The target is the Fibrobacter succinogenes major paralogous domain-containing protein from Niastella caeni.

Target sequence: MLHSNKQAYQLRLLKLLTFIVLGSYCLTACGQNKGAKSNSGDNELTGITMGTQVWAATNLDVVTFRNGDPIPEVKSNEEWEKAGKEGKPAWCYYENDAAKGKTYGRMYNWHAVNDARGLAPKGWHVPSNEEWIALENHVGVPVAGLRLKCDKGWMANGNGENFNNFCIPAGGYRDRNGRFHGASEFIYISGTTEEKDQKTNKLFIWGRGIQFENKDMMRCGLDKEFGLYVRCIKDSL

Starting nanobody, numbered sequentially along the chain: QVQLVESGGALVQPGGSLRLSCAASGFTVSEKNMRWYRQAPGKEREWVAGMGRRGSDTSYEDSVKGRFTISRDDARNTVYLQMNSLKPEDTAVYYCNVVSQNRYWGQGTQVTVSS

Here is the predicted structure of the unmutated complex.
Amino acid sequence: MLHSNKQAYQLRLLKLLTFIVLGSYCLTACGQNKGAKSNSGDNELTGITMGTQVWAATNLDVVTFRNGDPIPEVKSNEEWEKAGKEGKPAWCYYENDAAKGKTYGRMYNWHAVNDARGLAPKGWHVPSNEEWIALENHVGVPVAGLRLKCDKGWMANGNGENFNNFCIPAGGYRDRNGRFHGASEFIYISGTTEEKDQKTNKLFIWGRGIQFENKDMMRCGLDKEFGLYVRCIKDSL
Amino acid sequence: QVQLVESGGALVQPGGSLRLSCAASGFTVSEKNMRWYRQAPGKEREWVAGMGRRGSDTSYEDSVKGRFTISRDDARNTVYLQMNSLKPEDTAVYYCNVVSQNRYWGQGTQVTVSS
């Protein structure tokens, strides 16, 4: 009930936010290992106050939906591609390596993010495009990437300021064919908004990207069959 | 649809200079992070220089810092690598690179630094 109402509300609000620049932003948008956690019951995220918002201190790391149903771990490239095509939820670690999960969290496909059982823990949700924009305005749009990146783990001169211990890690992503890309180099982060690209007629997800060169945060139209990280935001009172 | 075409590679003597060009089509270079990589014989392809969308966000691998300069001409949709004080260890095939939802490469241009 709460999940479906918020999902419908967020979809309507995000459709009012017309955003034209897809391709240019898509390239060119904690450290503590907690292990696998159930999303049911007392699974609490640590919050970081960012202006009027409270954001999770780490990328999402759950293996169940809010109702306790398991989210399948999908390791092989073939099974990842199949899950995406069949509309089935999935998670993975980067390169299927649990040790990297300690730094990066888990990646989820859109079918997990959009599942009516609720991916985010109770009291939290996957951020809307508007909520990302508010964060960017709070930390400074031209420097949101510099501010929010971890201060280690980014290649070259890419380490950020870890403002307020927000620490976005360089976790990469998983493509629709199940191949892993970009650890140390960039990250893609999912959002809740699905939109149709008027030029290609394809559906995409509004998310965020940071590459090691960036001082800003990229607003990205992302493929629904990608494996992406999730950073939750706390529900309003 | 995305295409990158490198040019300007040549045989030069140590201490010489060379400017590489990367003509882009299918996207606007000022909207993407643009990069140069190189691959010497028997080695893995390595990152050399990068330029963020804002143009002022440039970065360089330590061994080329101060000798190489990445730049772009937005009107020509072209990225450059100015290479000064060339050394034999700079001998490689140089590749232009852009990453969107996919990673795109040109075919490369050979730079040889030899007396």

All structures and binding outcomes described here come from computation, and none was measured in an experiment.

## Step 1: K32E + R53Y

With K32E in CDR1 and R53Y in CDR2, predicted binding was weaker than for the starting nanobody. The binder's K32 had no consistent partner, but R53 had formed a salt bridge with target D216 and rested against target M218. Tyrosine cannot supply that positive charge, which is a plausible cause. The variant could not be placed reliably on the target, though, and K32E may have contributed. Neither change was kept.

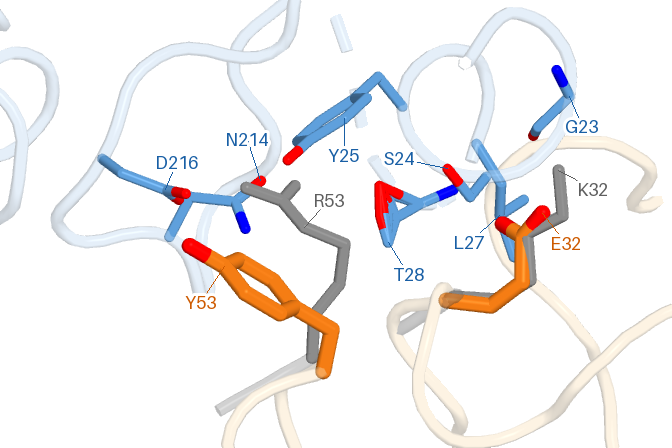
K32E + R53Y overlaid on the parent's pose, with old side chains in gray, new ones in orange, and target residues, including Y25, N214 and D216, in blue. Each close-up shows one of several predicted models, with close polar atoms joined by dashes; some don't hold up in repeat predictions, and the text doesn't count them.

## Step 2: R35Y + T58L

Pairing R35Y in CDR1 with T58L in CDR2 was predicted to diminish binding. In the parent sequence, R35 formed salt bridges with target E185 and E213, hydrogen-bonded to target Q211 and lay against target F212, whereas T58 only grazed target N157. No dependable binding geometry emerged for the variant. Removing a cation from between acidic residues seems the likelier problem, although the changes were not separated. The parent sequence stayed as it was.

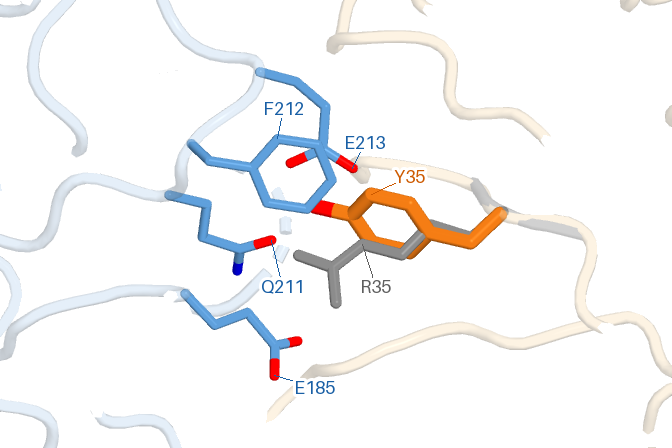
R35Y superimposed on the parent's pose, with target E185, Q211, F212 and E213.

## Step 3: G52P + R103S

Computed binding went up with G52P in CDR2 and R103S in CDR3. The binder's R103 had been salt-bridged to target E185. Serine gave that up, and instead made a backbone hydrogen bond to target Y173 and sat against target H181. P52, like the glycine before it, made only glancing contact.

The nanobody also shifted on the target. Its framework residue Y37 gained a hydrogen bond to target E185, and its R53 gained one to target N214. Some contacts were lost, including the backbone hydrogen bond from binder S100 to target Y188. A smaller residue at 103 may have let CDR3 settle differently, and proline may have stiffened CDR2, but the credit belongs to the pair. Both entered the parent sequence.

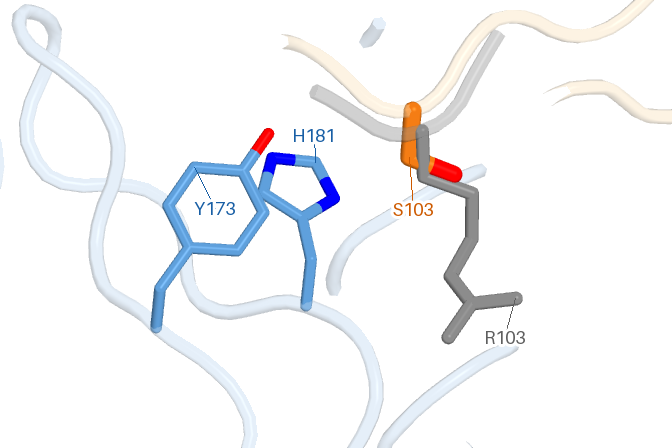
R103S beside target Y173 and H181, with the previous binder overlaid on the new pose.

## Step 4: N102G

N102G, in CDR3, made predicted binding much stronger. The asparagine had only brushed target Y173, D175 and F226, while the glycine formed a backbone hydrogen bond to target Y188. Its neighbors in the loop gained packing too: V99 against target Q211, Q101 against target G221, and S103 against target Y173.

Glycine takes up little room and allows backbone angles that are costly for other residues, so it probably let the loop lie closer to the target's strands. Removing a side chain that does little can improve the contacts around it. G102 was carried forward.

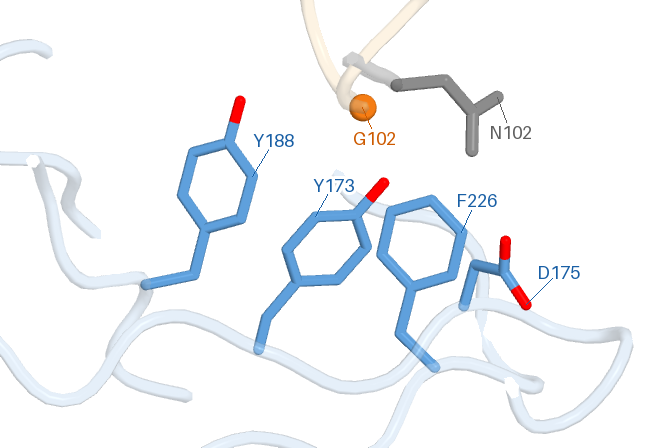
N102G with target Y173, D175, Y188 and F226.

## Step 5: S100R

The CDR3 change S100R was expected to hurt binding. Serine made only marginal contact with target Y188, and arginine did the same, so the contacts do not explain the drop. A long, charged side chain may simply have been a burden where it found no partner. The parent sequence retained S100.

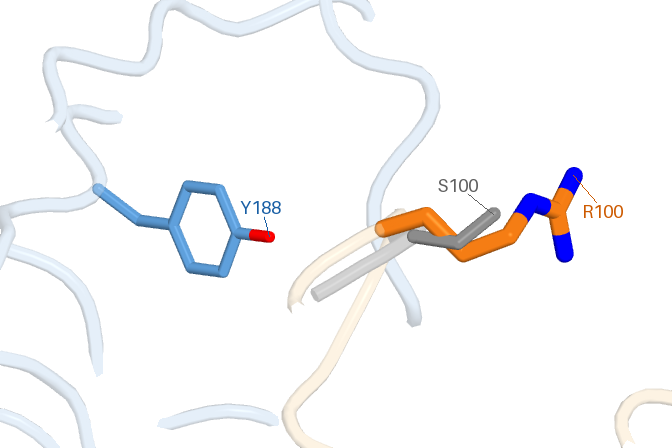
S100R next to target Y188.

## Step 6: Q101E

One position along CDR3, Q101E was predicted to stabilize the complex. Glutamate preserved the glutamine's backbone hydrogen bond to target Y188 and its packing against target G221. It added contact with target C220 and a hydrogen bond to the backbone of G221.

The two side chains are nearly the same shape, but a carboxylate is a stronger acceptor for a backbone NH. No salt bridge appeared, so better hydrogen bonding and fit are the likelier reasons for the gain. E101 joined the parent sequence.

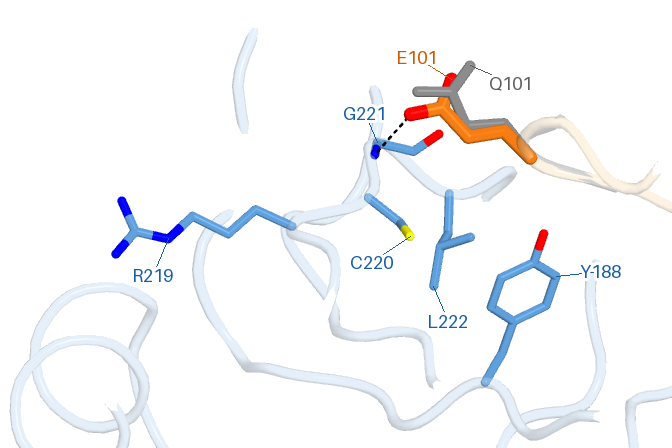
Q101E with target Y188 and the stretch from R219 to L222.

## Step 7: R35H

Computed binding went down sharply with R35H in CDR1. Arginine had linked target E185 and E213 while also engaging target Q211 and F212, and the histidine variant had no trustworthy placement. Histidine is shorter and mostly uncharged at neutral pH, so it probably could neither span the acids nor balance their charge. Unlike step 2, this step isolated position 35 and showed how much the prediction depended on it. The arginine stayed.

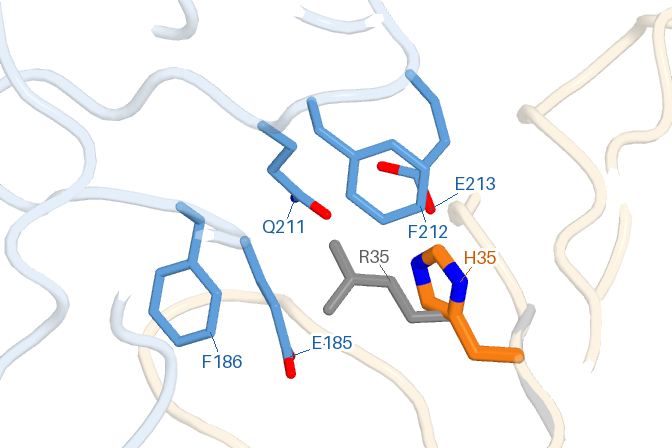
R35H laid over the parent's pose, among target E185, F186, Q211, F212 and E213.

## Step 8: P52A

P52A in CDR2 left predicted binding essentially unchanged. Proline had skimmed target E213 and N214, and alanine skimmed E213 alone. The proline ring was evidently dispensable in this background. That does not settle which change mattered in step 3, because alanine also restricts the backbone more than the original glycine did. With nothing gained, P52 remained.

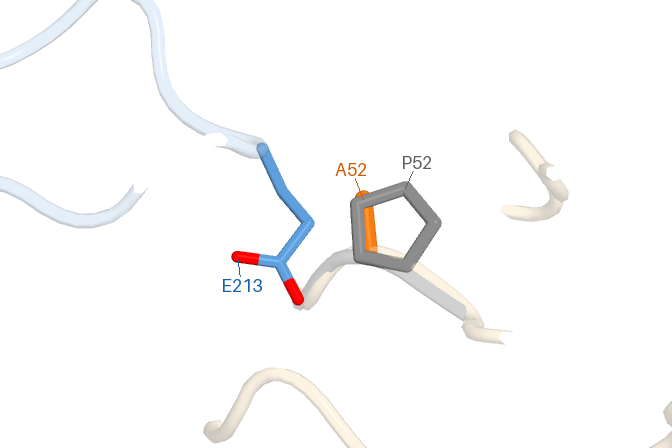
P52A near target E213, with the previous binder superimposed on the new pose.

## Step 9: V99L

The conservative CDR3 change V99L was expected neither to help nor to hurt. Valine lay against target F186 and Q211, and leucine kept those contacts while reaching target Y188 as well. The site seems to accept either aliphatic side chain, and an added contact need not bring a net benefit. The parent sequence kept valine.

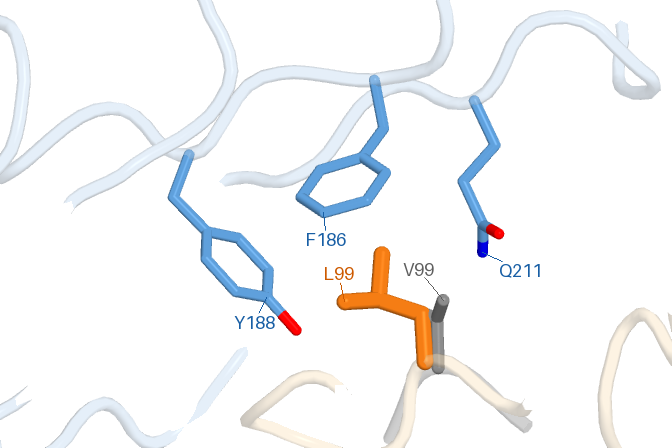
V99L with target F186, Y188 and Q211.

## Step 10: S100D + E101M

Together, S100D + E101M in CDR3 were predicted to destabilize the complex severely. Aspartate at 100, like serine, hardly met target Y188. Methionine at 101 retained the backbone hydrogen bond to target Y188 and the packing against target G221, but lost the contact with target C220 and the hydrogen bond to the G221 backbone.

Those were the very interactions gained in step 6, which points toward E101M. However, step 5 showed that a change at 100 could be costly without altering its contacts, so S100D may share the blame. Both were discarded.

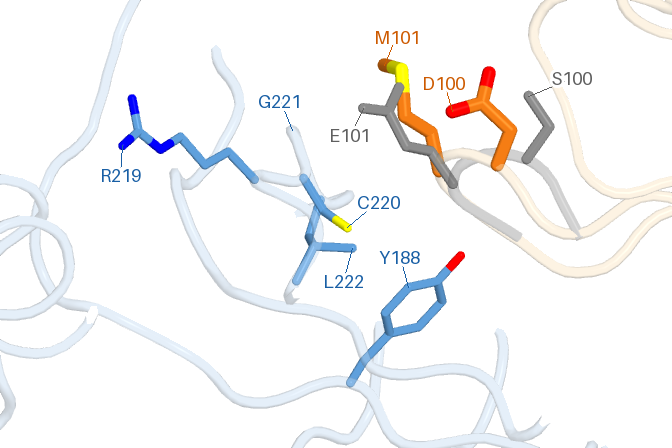
S100D + E101M with target Y188, C220, G221 and L222.

## Step 11: R35P

Predicted binding was far weaker after R35P in CDR1. Proline offers neither the charge nor the hydrogen-bond donors that arginine presented to target E185, E213 and Q211, and it may also distort the nanobody's local backbone. The modelled complex was too uncertain to show any replacement contacts. R35 was retained.

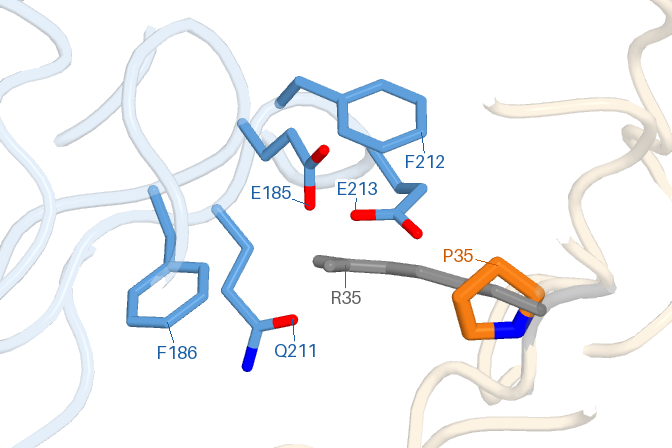
R35P overlaid on the parent's pose, with target E185, Q211, F212 and E213.

## Step 12: N33Y + R53W

Introducing aromatics through N33Y in CDR1 and R53W in CDR2 was predicted to diminish binding greatly. The binder's N33 had hydrogen-bonded to target Q211, E213 and N214. Its R53 had paired with target D216, hydrogen-bonded to target N214 and leaned on target M218.

The variant found no convincing orientation. Large rings probably fit this polar patch poorly, and tryptophan cannot replace the salt bridge, but the cost of each change is unknown. Neither was adopted.

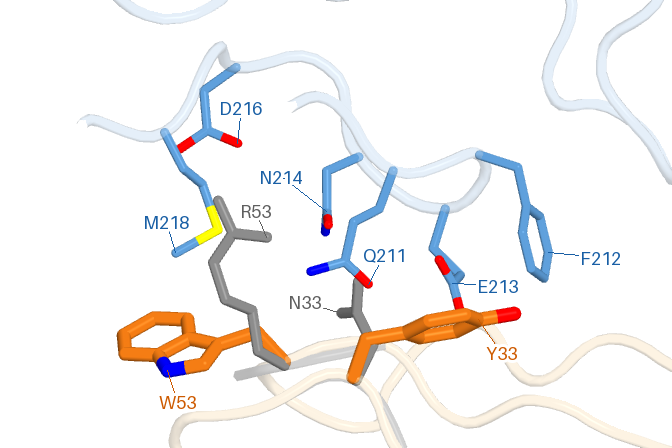
N33Y + R53W placed on the parent's pose, with target Q211, E213, N214, D216 and M218.

## Step 13: N33L + R53M

At the same positions, N33L + R53M sent computed binding steeply down. This time the nanobody docked in a different orientation. L33 made only faint contact with target Y188, Q211 and M218. M53 lay against target Y188, G221 and L222, with a main-chain hydrogen bond to G221.

CDR2 had thus moved onto a surface that CDR3 occupied in the parent. The new hydrophobic contacts apparently did not make up for the lost polar network, and the parent sequence was left alone.

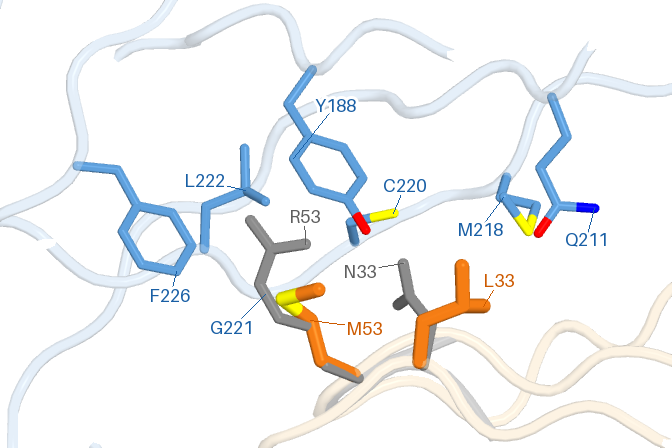
N33L + R53M with target Y188, Q211, M218, G221 and L222, the previous binder overlaid on the new pose.

## Step 14: V29L + S56G

V29L in CDR1 and S56G in CDR2 were together predicted to boost binding. Neither position had a lasting contact with the target before or after, and the only contact gained was binder P52 settling against target E213.

The effect was presumably indirect. Leucine might support CDR1 from within, or glycine might ease a turn in CDR2, but the contacts establish neither idea. Both changes were carried forward.

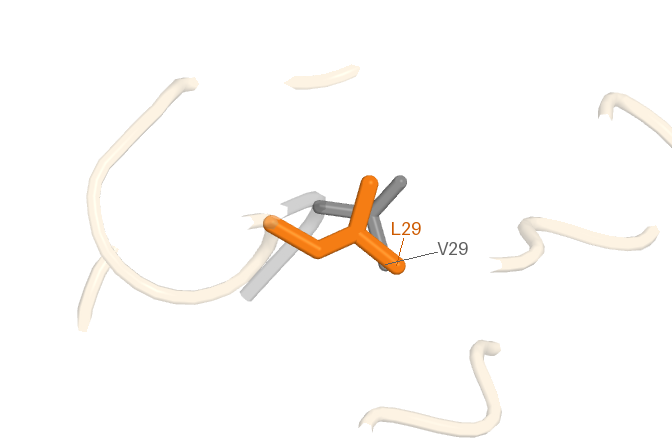
V29L, with no target residue near enough to be drawn.

## Step 15: R35K

The charge-preserving CDR1 change R35K was expected to hurt binding badly. Lysine maintained the salt bridge to target E213, the hydrogen bond to target Q211 and the packing against target F212. What disappeared was the salt bridge to target E185.

Positive charge alone was therefore insufficient. Arginine's broad guanidinium group can address carboxylates in different directions, which lysine's compact amine apparently could not do here. That reading also fits the tyrosine, histidine and proline results. The parent sequence kept R35.

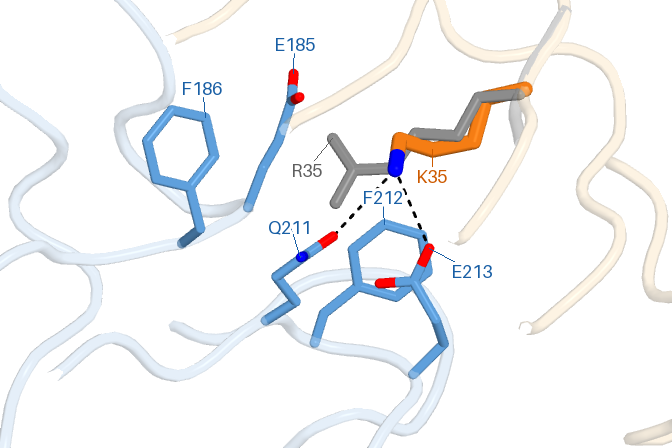
R35K among target E185, F186, Q211, F212 and E213.

## Step 16: N33S + R53E

With N33S in CDR1 and R53E in CDR2, predicted binding was much weaker. In the parent, N33 still hydrogen-bonded to target Q211, E213 and N214, while R53 paired with target D216 and rested against target N214 and M218.

The variant could not be positioned with any certainty. Serine is probably too short to reproduce the asparagine's network, and glutamate would bring a negative charge close to target D216. Both changes were dropped.

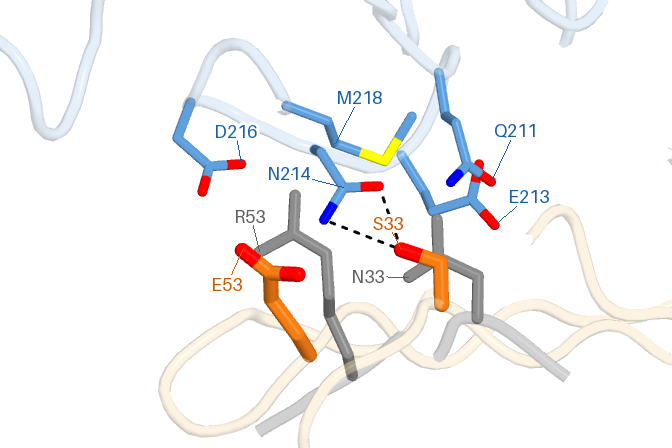
N33S + R53E superimposed on the parent's pose, with target Q211, E213, N214, D216 and M218.

## The best design and what the predictions favor

The best design came from step 14 and carried V29L + G52P + S56G + Q101E + N102G + R103S. Its predicted binding was far stronger than that of the starting nanobody, and its interface was modelled with confidence.

Final sequence: QVQLVESGGALVQPGGSLRLSCAASGFTLSEKNMRWYRQAPGKEREWVAGMPRRGGDTSYEDSVKGRFTISRDDARNTVYLQMNSLKPEDTAVYYCNVVSEGSYWGQGTQVTVSS

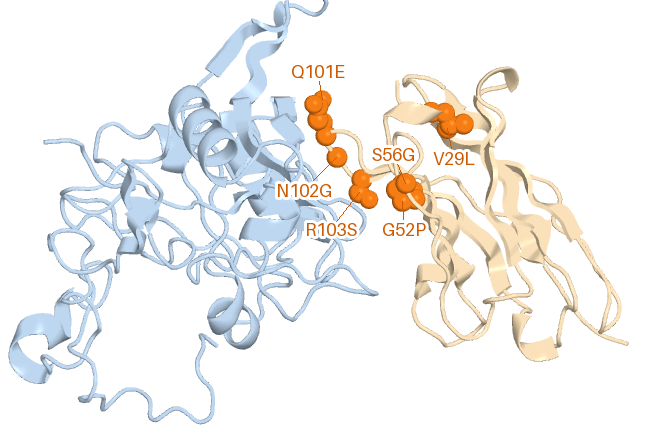
The whole final complex, with the target in pale blue, the binder in pale orange, and side chains that differ from the start as orange spheres.

The predictions favor a binder that meets the target's acidic, polar patch with well-matched partners. The clearest requirement is arginine at binder position 35, bridging target E185 and E213. Asparagine at 33 supplies hydrogen bonds to target Q211, E213 and N214, and arginine at 53 pairs with target D216, although these positions were only changed in combinations. The framework contributes Y37 against target E185 and W47 against target M155, A156 and F212, and neither was varied.

In CDR3, the predictions favor a close-fitting loop that bonds through its backbone. That means valine or leucine at 99, serine at 100, glutamate at 101 for the backbone of target G221, and glycine at 102 beside target Y188. Serine at 103, which arrived with G52P, fits against target Y173 and H181. In CDR2, position 52 accepts proline or alanine, while G56 is supported only together with L29 in CDR1.

The changes to avoid, on these predictions, are replacing R35 even with lysine, exchanging the N33 and R53 pair for aromatic or aliphatic residues or for serine and glutamate, putting arginine at 100, and combining aspartate at 100 with methionine at 101.